# Tuning a nanobody against the protease Prp

The target was Prp, a cysteine protease from Bacillota that trims the precursor of a ribosomal protein. The modelled site lay across several β-strands and their adjoining loops, where exposed tyrosines sat among charged side chains.

Target sequence: MIDIKVERRRKEFVITITGHAQYAEPGKDIVCSAISALFENLIQSIEELTGACIYHDQTEGWHQIYGNHAEDDAILLVESFRLGCMSIASAYPDHVQCAYMKKG

Starting nanobody: QVQLQESGGGLVQAGGSLRLSCAASGHTDDIAIVGWFRQAPGKEREFVGAIILEIEKISYADSVKDRFTISRDNAKNTVYLEMNNLKPEDTAVYYCAAEDRPYNDLGSASIYSYWGQGTQVTVSS

The two are predicted to dock like this:
Amino acid sequence: MIDIKVERRRKEFVITITGHAQYAEPGKDIVCSAISALFENLIQSIEELTGACIYHDQTEGWHQIYGNHAEDDAILLVESFRLGCMSIASAYPDHVQCAYMKKG
Amino acid sequence: QVQLQESGGGLVQAGGSLRLSCAASGHTDDIAIVGWFRQAPGKEREFVGAIILEIEKISYADSVKDRFTISRDNAKNTVYLEMNNLKPEDTAVYYCAAEDRPYNDLGSASIYSYWGQGTQVTVSS
Repeated sequence: MIDIKVERRRKEFVITITGHAQYAEPGKDIVCSAISALFENLIQSIEELTGACIYHDQTEGWHQIYGNHAEDDAILLVESFRLGCMSIASAYPDHVQCAYMKKG
Repeated sequence: QVQLQESGGGLVQAGGSLRLSCAASGHTDDIAIVGWFRQAPGKEREFVGAIILEIEKISYADSVKDRFTISRDNAKNTVYLEMNNLKPEDTAVYYCAAEDRPYNDLGSASIYSYWGQGTQVTVSS
């Protein structure tokens, strides 16, 4: 199962993705591919379209973004990512779950 | 805007331990990363290790990663460098540095906007 955690506080955010969908074999898993495409698009969009600064790490079974100085444009992209992940989780509830946590 | 003060340096015998502190003051809510660097006489400043505070991601230089540990005390706005099994080649002035923005390459001194005054560590044989 893929576990997606989106955490937000003011102008900061942390996104953590762990696990595997186990929907199909590696290289043929459309659920893993869909989540990976959303994640990569988020990184590229924040870096190219906004002034937010990010750190990101991508290893097998572990993906993370930490960003700060996030204005409304970057926050909109994070929200767009969250909605896409929730849509996939609704379509494949045995393979993906998504949680949103707003801090203080 | 941010002031950094190192402490905890001194003279220690080889094999010994020291803990350095980097205390931050001023607009500390904005600090995203804290790094440790060192400079021996006649050598270039070298990266020791760094922490991304919000996610507690810690990176070390290869030369120290099995002997040094970075930690933090959120309540005191302080980052620590615990140095164990010290060797004469660890002798240097140790600097802490801070930056408000996260970067993937934490080992580049040029990304850090704020620097402490440094604290001397001397390891005798």

Residues are numbered sequentially along each chain, not by an antibody scheme. All structures and binding outcomes here were computed, and none was measured.

At the start, the nanobody's CDR2 loop lay against the target's V14, Y55, Q64 and Y66, with salt bridges to R9 and D57. Its CDR3 loop met the target's C53 through H56, along with Y66, N68 and H69. Each trial made one replacement in the best design so far and was compared with that design.

## Trial 1: I55E

The binder's I55, in CDR2, nestled against the target's V14, Y55, Q64 and Y66. With glutamate in its place, predicted affinity was far lower, and the starting design was retained.

The model could not place this variant reliably. A charged carboxylate probably suited the largely nonpolar patch poorly, since it would have to shed water with no positive partner there.

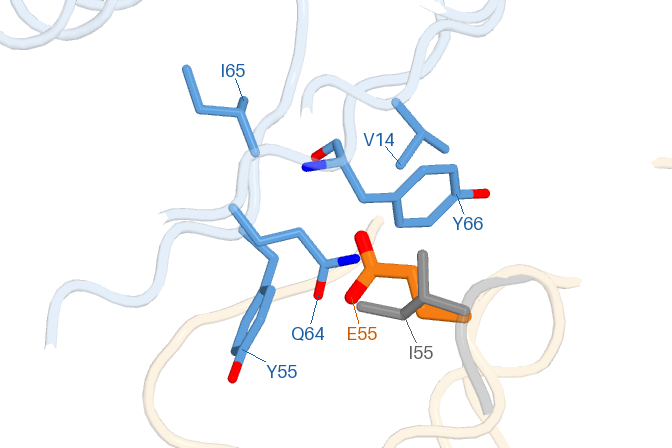
I55E laid onto the earlier pose near target V14, Y55, Q64 and Y66, with the old side chain gray, the new one orange and target residues blue. Here and below, any dashes link polar atoms that lie close in one sampled model; some don't hold up in repeat predictions, and the text doesn't count them.

## Trial 2: I52S

Also in CDR2, the binder's I52 rested on the target's Y55 and Y66. Serine was strongly disfavored by the calculation and was not kept.

No dependable pose emerged. Serine is short and polar, so it probably could not cover the two rings as the branched hydrocarbon of isoleucine had.

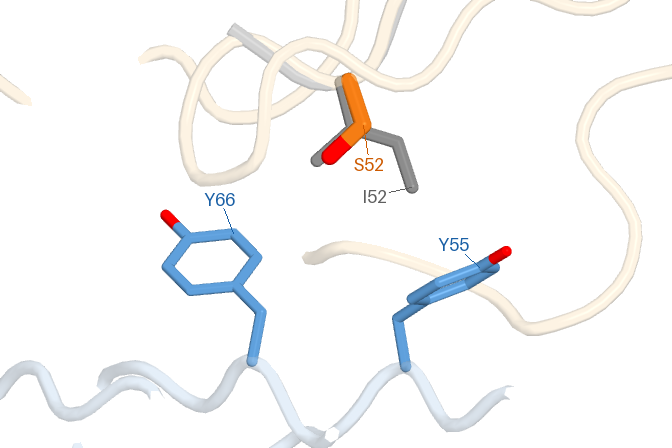
I52S laid onto the earlier pose, beside target Y55 and Y66.

## Trial 3: Y103Q

The binder's Y103, in CDR3, only grazed the target's Y55. Glutamine was predicted to strengthen binding, and this variant became the best design so far.

Q103 merely brushed the target's I54 and Y55, so the contacts did not explain the gain. Removing a bulky ring may have let the loop settle more easily.

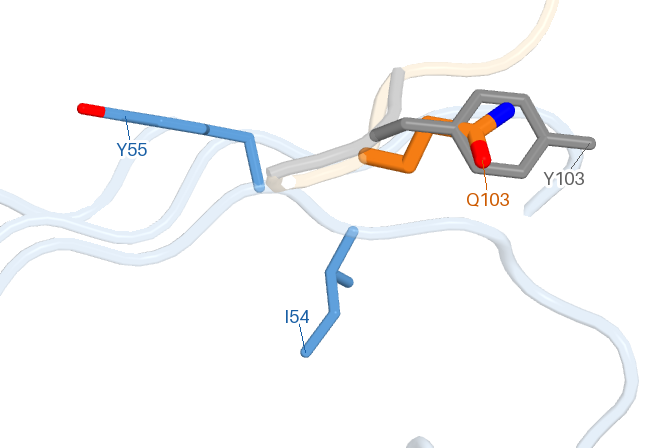
Y103Q with target I54 and Y55.

## Trial 4: E54F

In the best design so far, E54 of CDR2 touched the target's Y66 and lay near the like-charged E12. The phenylalanine variant was less likely to bind, by the model, so glutamate stayed.

F54 lay against the target's R9, V14 and Y66. Although it removed the repulsion and added contact, a nonpolar ring may have been a poor match for this charged edge of the site.

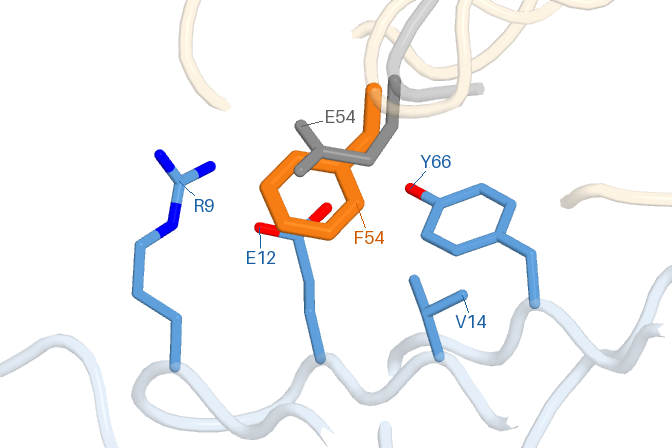
E54F among target R9, E12, V14 and Y66.

## Trial 5: K57F

The binder's K57, in CDR2, leaned on the target's Y55, and in the starting design it had also paired with the target's D57. Phenylalanine was predicted to weaken binding greatly and was discarded.

The complex had no reliable pose, leaving the cause uncertain. Lysine can lay its flexible chain along a ring while keeping its charge near water or an acid, which a rigid phenyl group cannot do.

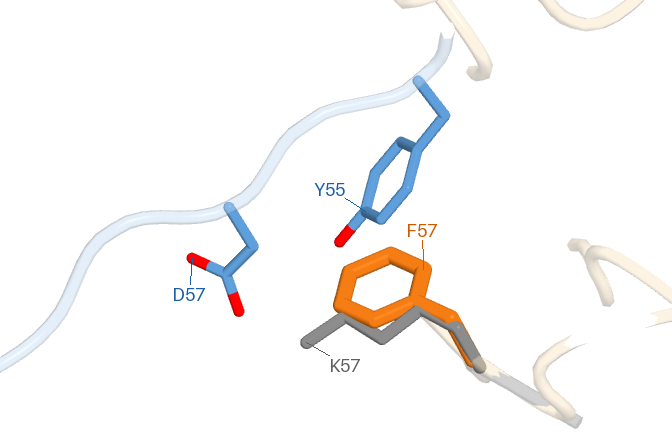
K57F laid onto the earlier pose, near target Y55 and D57.

## Trial 6: E54R

The binder's E54, still touching the target's Y66 and close to its E12, was replaced with arginine. Predicted affinity was higher, and R54 joined Q103 in the best design so far.

R54 formed salt bridges with the target's E7 and E12 while lying against E12, V14 and Y66. The likely benefit was that repulsion became attraction, delivered by a side chain long enough to cover nonpolar surface as well.

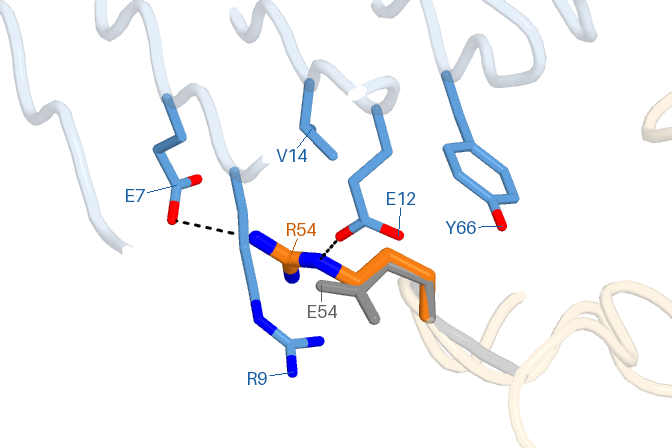
E54R among target E7, R9, E12, V14 and Y66.

## Trial 7: P102Y

The binder's P102, in CDR3, sat against the target's C53, I54, Y66, G67 and N68. The calculation favored tyrosine, which was carried forward.

Y102 touched the target's C53, I54, Y55 and Y66, and its backbone hydrogen-bonded to N68. Elsewhere, the binder's D30 in CDR1 gained a salt bridge with the target's R10, and the binder's R101 gained a hydrogen bond to H69. The binder's A32, R101 and N104 lost contact with the target's Y66, C53 and Y55, respectively. The ring probably filled the space by the target's tyrosines better, though the wider rearrangement may also have contributed.

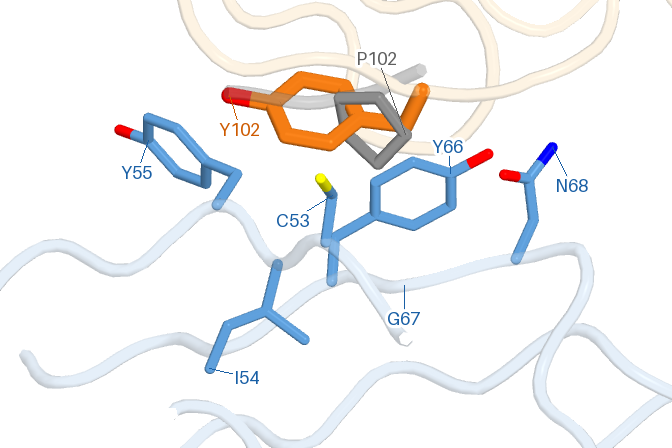
P102Y with target C53, I54, Y55, Y66, G67 and N68.

## Trial 8: R54E

The binder's R54, which bridged the target's E7 and E12 and touched V14 and Y66, was returned to glutamate. This was predicted to weaken binding, so arginine remained.

E54 still touched the target's E12 and Y66, but both salt bridges were gone and like charges were neighbors again. The apparent preference for a positive charge thus held with the binder's Y102 in place.

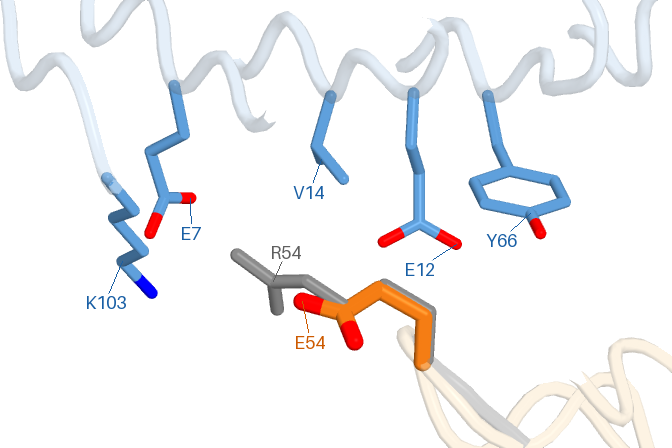
R54E near target E7, E12, V14 and Y66.

## Trial 9: R54N

Asparagine, neutral and polar, next replaced the binder's R54, the partner of the target's E7 and E12. Predicted affinity was lower, and the replacement was dropped.

N54 hydrogen-bonded to the target's E12 and touched Y66, but reached neither E7 nor V14. A short amide apparently could not substitute for arginine's charge and reach.

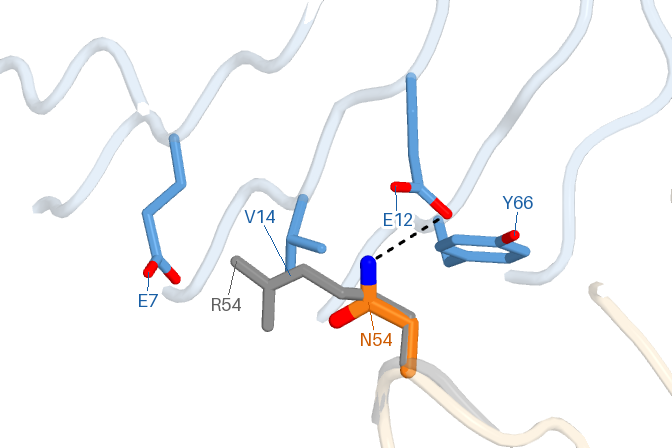
R54N near target E7, E12, V14 and Y66.

## Trial 10: N104R

By now the binder's N104, in CDR3, made only glancing contact with the target's C53 and I54. With arginine there, predicted affinity was about the same, and N104 was retained.

R104 formed a salt bridge with the target's E47. At the rim of an interface, such a pair may barely repay the cost of displacing water and restraining a flexible side chain.

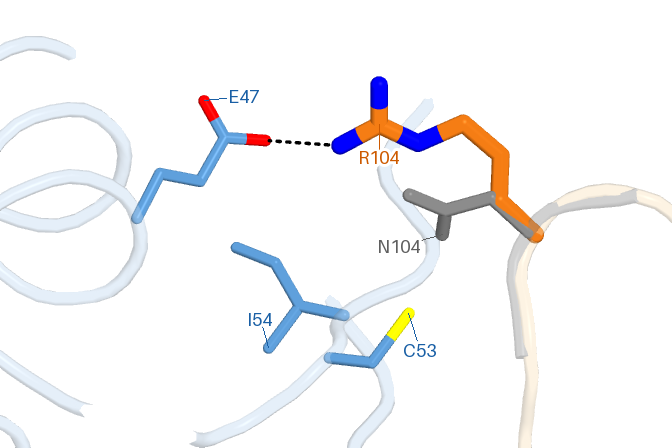
N104R with target E47, C53 and I54.

## Trial 11: Y102F

The binder's Y102 lay against the target's C53, I54, Y55 and Y66, with a backbone hydrogen bond to N68. Phenylalanine, which lacks the hydroxyl, left predicted binding essentially unchanged, and tyrosine stayed.

F102 preserved all those contacts, and the binder's N104 gained a hydrogen bond to the backbone of the target's I54. The ring therefore seemed to matter more than its hydroxyl.

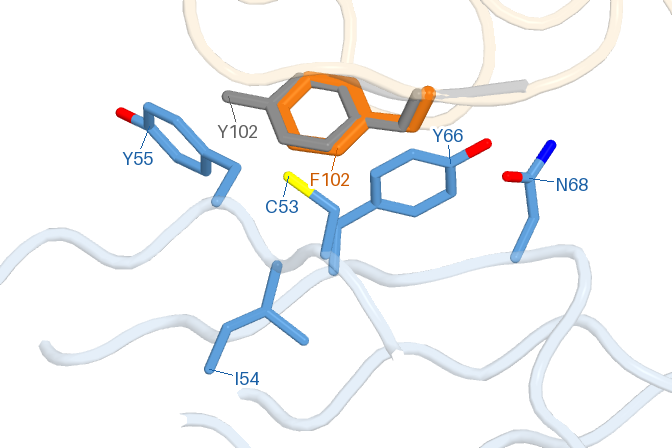
Y102F with target C53, I54, Y55, Y66 and N68.

## Trial 12: Y102W

Tryptophan was then tried in place of the binder's Y102, against the target's C53, I54, Y55 and Y66. This variant was far less likely to bind, by the model, and was set aside.

W102 kept the same neighbors and the backbone bond to N68, even adding a hydrogen bond to the backbone of the target's I54. The contacts did not account for the drop, though the larger double ring may have strained the fit.

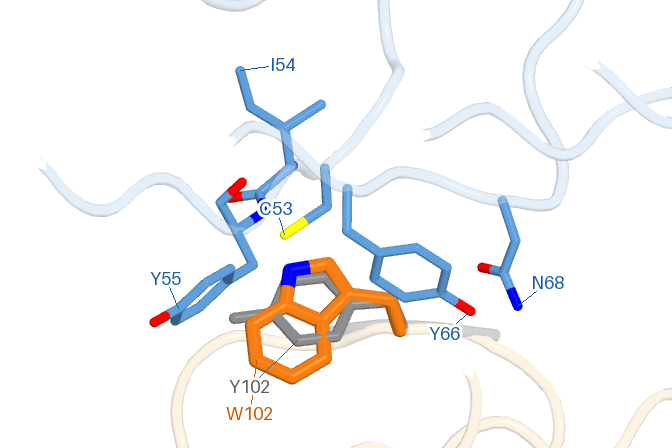
Y102W with target C53, I54, Y55, Y66 and N68.

## Trial 13: R54Y

The binder's R54, paired with the target's E7 and E12 and resting on V14 and Y66, was replaced with tyrosine. Predicted affinity fell steeply, and arginine was kept.

Y54 touched the target's R9, E12, V14 and Y66 but formed no salt bridges, and the binder's R101 lost its hydrogen bond to H69. As with phenylalanine earlier, covering this surface with a ring seemed a poor substitute for matching its acids.

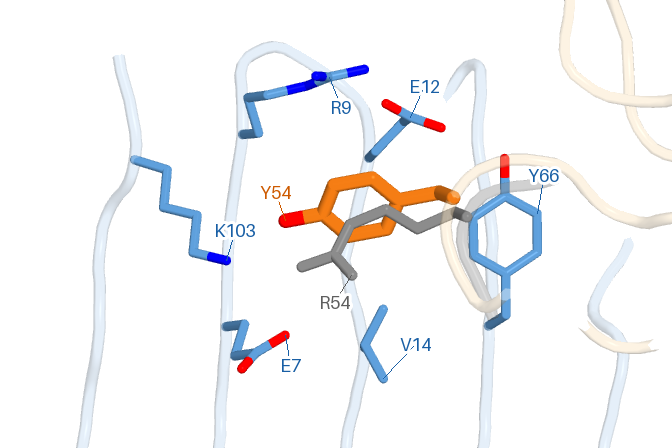
R54Y among target E7, R9, E12, V14 and Y66.

## Trial 14: R101Y

The binder's R101, in CDR3, lay against the target's H69 and hydrogen-bonded to it. Tyrosine was disfavored by the calculation and was not adopted.

Y101 still touched H69, but without the hydrogen bond. The loss of that bond, of the positive charge or of flexibility could have been responsible, and this trial could not separate them.

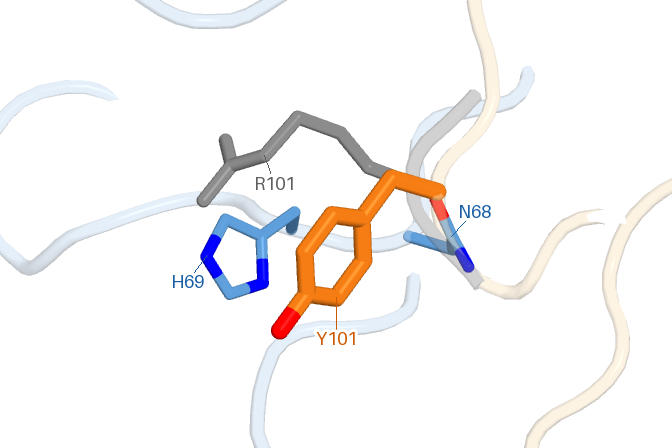
R101Y beside target N68 and H69.

## Trial 15: R101K

Lysine offered another positive side chain in place of the binder's R101, the partner of the target's H69. The model found this variant about equally likely to bind, and R101 remained.

K101 touched H69 without a hydrogen bond, and the binder's D30 lost its salt bridge with the target's R10. Neither interaction therefore seemed essential. What lysine shared with arginine, and tyrosine lacked, was a flexible, positively charged chain, the likelier requirement here.

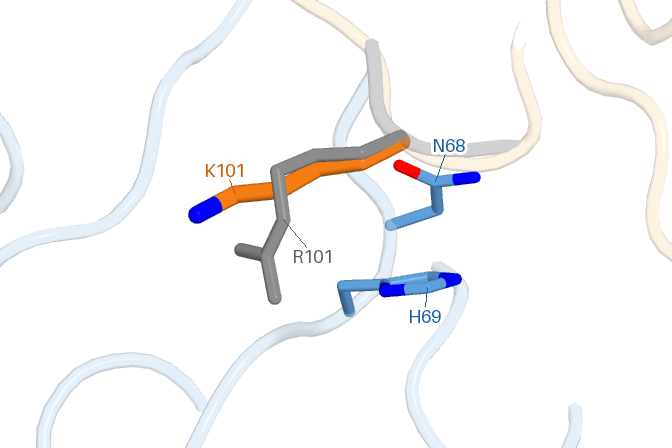
R101K beside target N68 and H69.

## Trial 16: R54H

Histidine replaced the binder's R54, which bridged the target's E7 and E12 beside V14 and Y66. It was predicted to weaken binding, leaving the best design so far unchanged.

H54 hydrogen-bonded to the target's E12 and kept the contacts with E12, V14 and Y66. Being shorter and mostly uncharged at neutral pH, it probably fell short because it could not supply the two salt bridges.

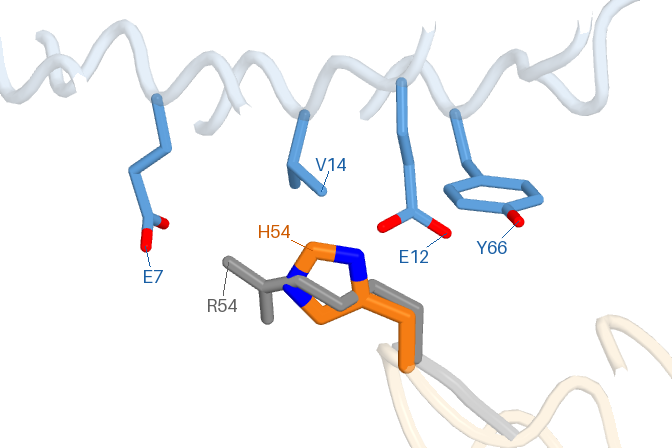
R54H near target E7, E12, V14 and Y66.

## Trial 17: I52S

The binder's I52 still rested on the target's Y55 and Y66, and serine was tried again, now alongside the binder's R54, Y102 and Q103. Predicted affinity was much lower, so isoleucine stayed.

S52 made no lasting contact with the target. The binder's R54 lost its salt bridge to E7 and its packing against E12, and D30 parted from the target's R10. New contacts from the binder's K57, R101 and Y102 to the target's D57, C53 and G67, respectively, did not compensate. I52 may therefore have helped position its neighbors as well as covering the tyrosines.

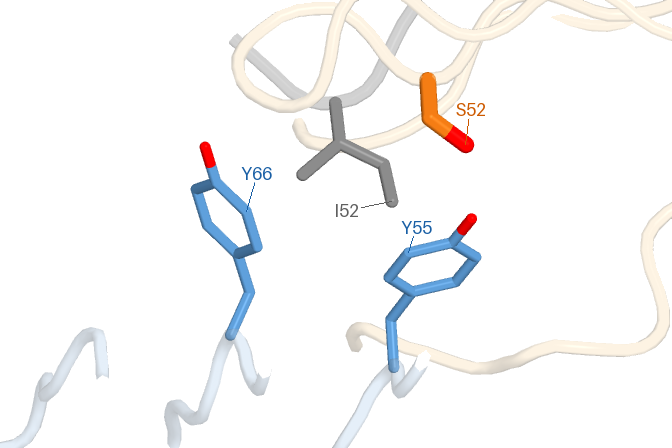
I52S beside target Y55 and Y66.

## Trial 18: Y102R

The binder's Y102, set against the target's C53, I54, Y55 and Y66, was replaced with arginine. The calculation strongly disfavored this replacement, and tyrosine was retained.

The model found no trustworthy pose. Arginine probably brought a charge into a mostly nonpolar patch that lacked the acidic partners available to the binder's R54.

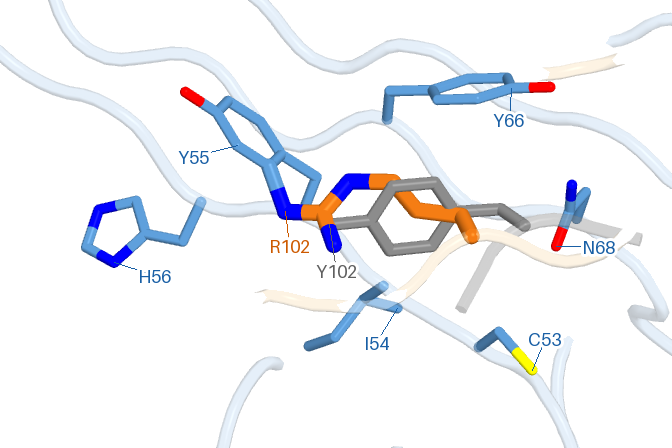
Y102R with target C53, I54, Y55, H56, Y66 and N68.

## The resulting design

The best design overall carried E54R/P102Y/Y103Q. Its predicted affinity was far higher than that of the starting nanobody, and its interface was modelled with confidence.

Final nanobody: QVQLQESGGGLVQAGGSLRLSCAASGHTDDIAIVGWFRQAPGKEREFVGAIILRIEKISYADSVKDRFTISRDNAKNTVYLEMNNLKPEDTAVYYCAAEDRYQNDLGSASIYSYWGQGTQVTVSS

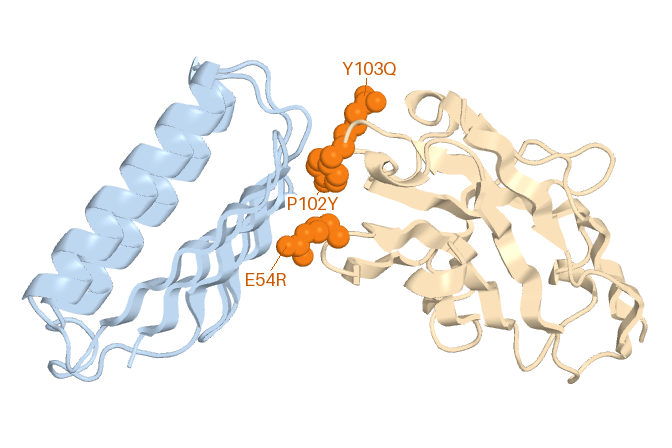
The whole final complex, with the target pale blue, the binder pale orange and the side chains that differ from the start as orange spheres.

## What this target wants from a binder

The predictions favored nonpolar cover for the target's Y55 and Y66. Isoleucines at binder positions 52 and 55 supplied it from CDR2, while a single aromatic ring, tyrosine or phenylalanine, supplied it from position 102 in CDR3. The backbone at binder positions 100 and 102 also hydrogen-bonded to the target's N68.

Around this core, the model preferred long, positive side chains on the binder: arginine at 54 to pair with the target's E7 and E12, lysine at 57 against Y55, and arginine or lysine at 101 beside H69. Glutamine was favored over tyrosine at binder position 103, for unclear reasons, while an extra salt bridge from 104 brought no predicted gain.

The calculations argued against charge in the core (glutamate at binder position 55 or arginine at 102), against shrinking 52 to serine, and against enlarging 102 to tryptophan. They also disfavored acidic or short polar residues at 54, and the aromatic rings tried at 54, 57 and 101. Matching the charge and size that each patch called for appeared to matter more than adding contacts.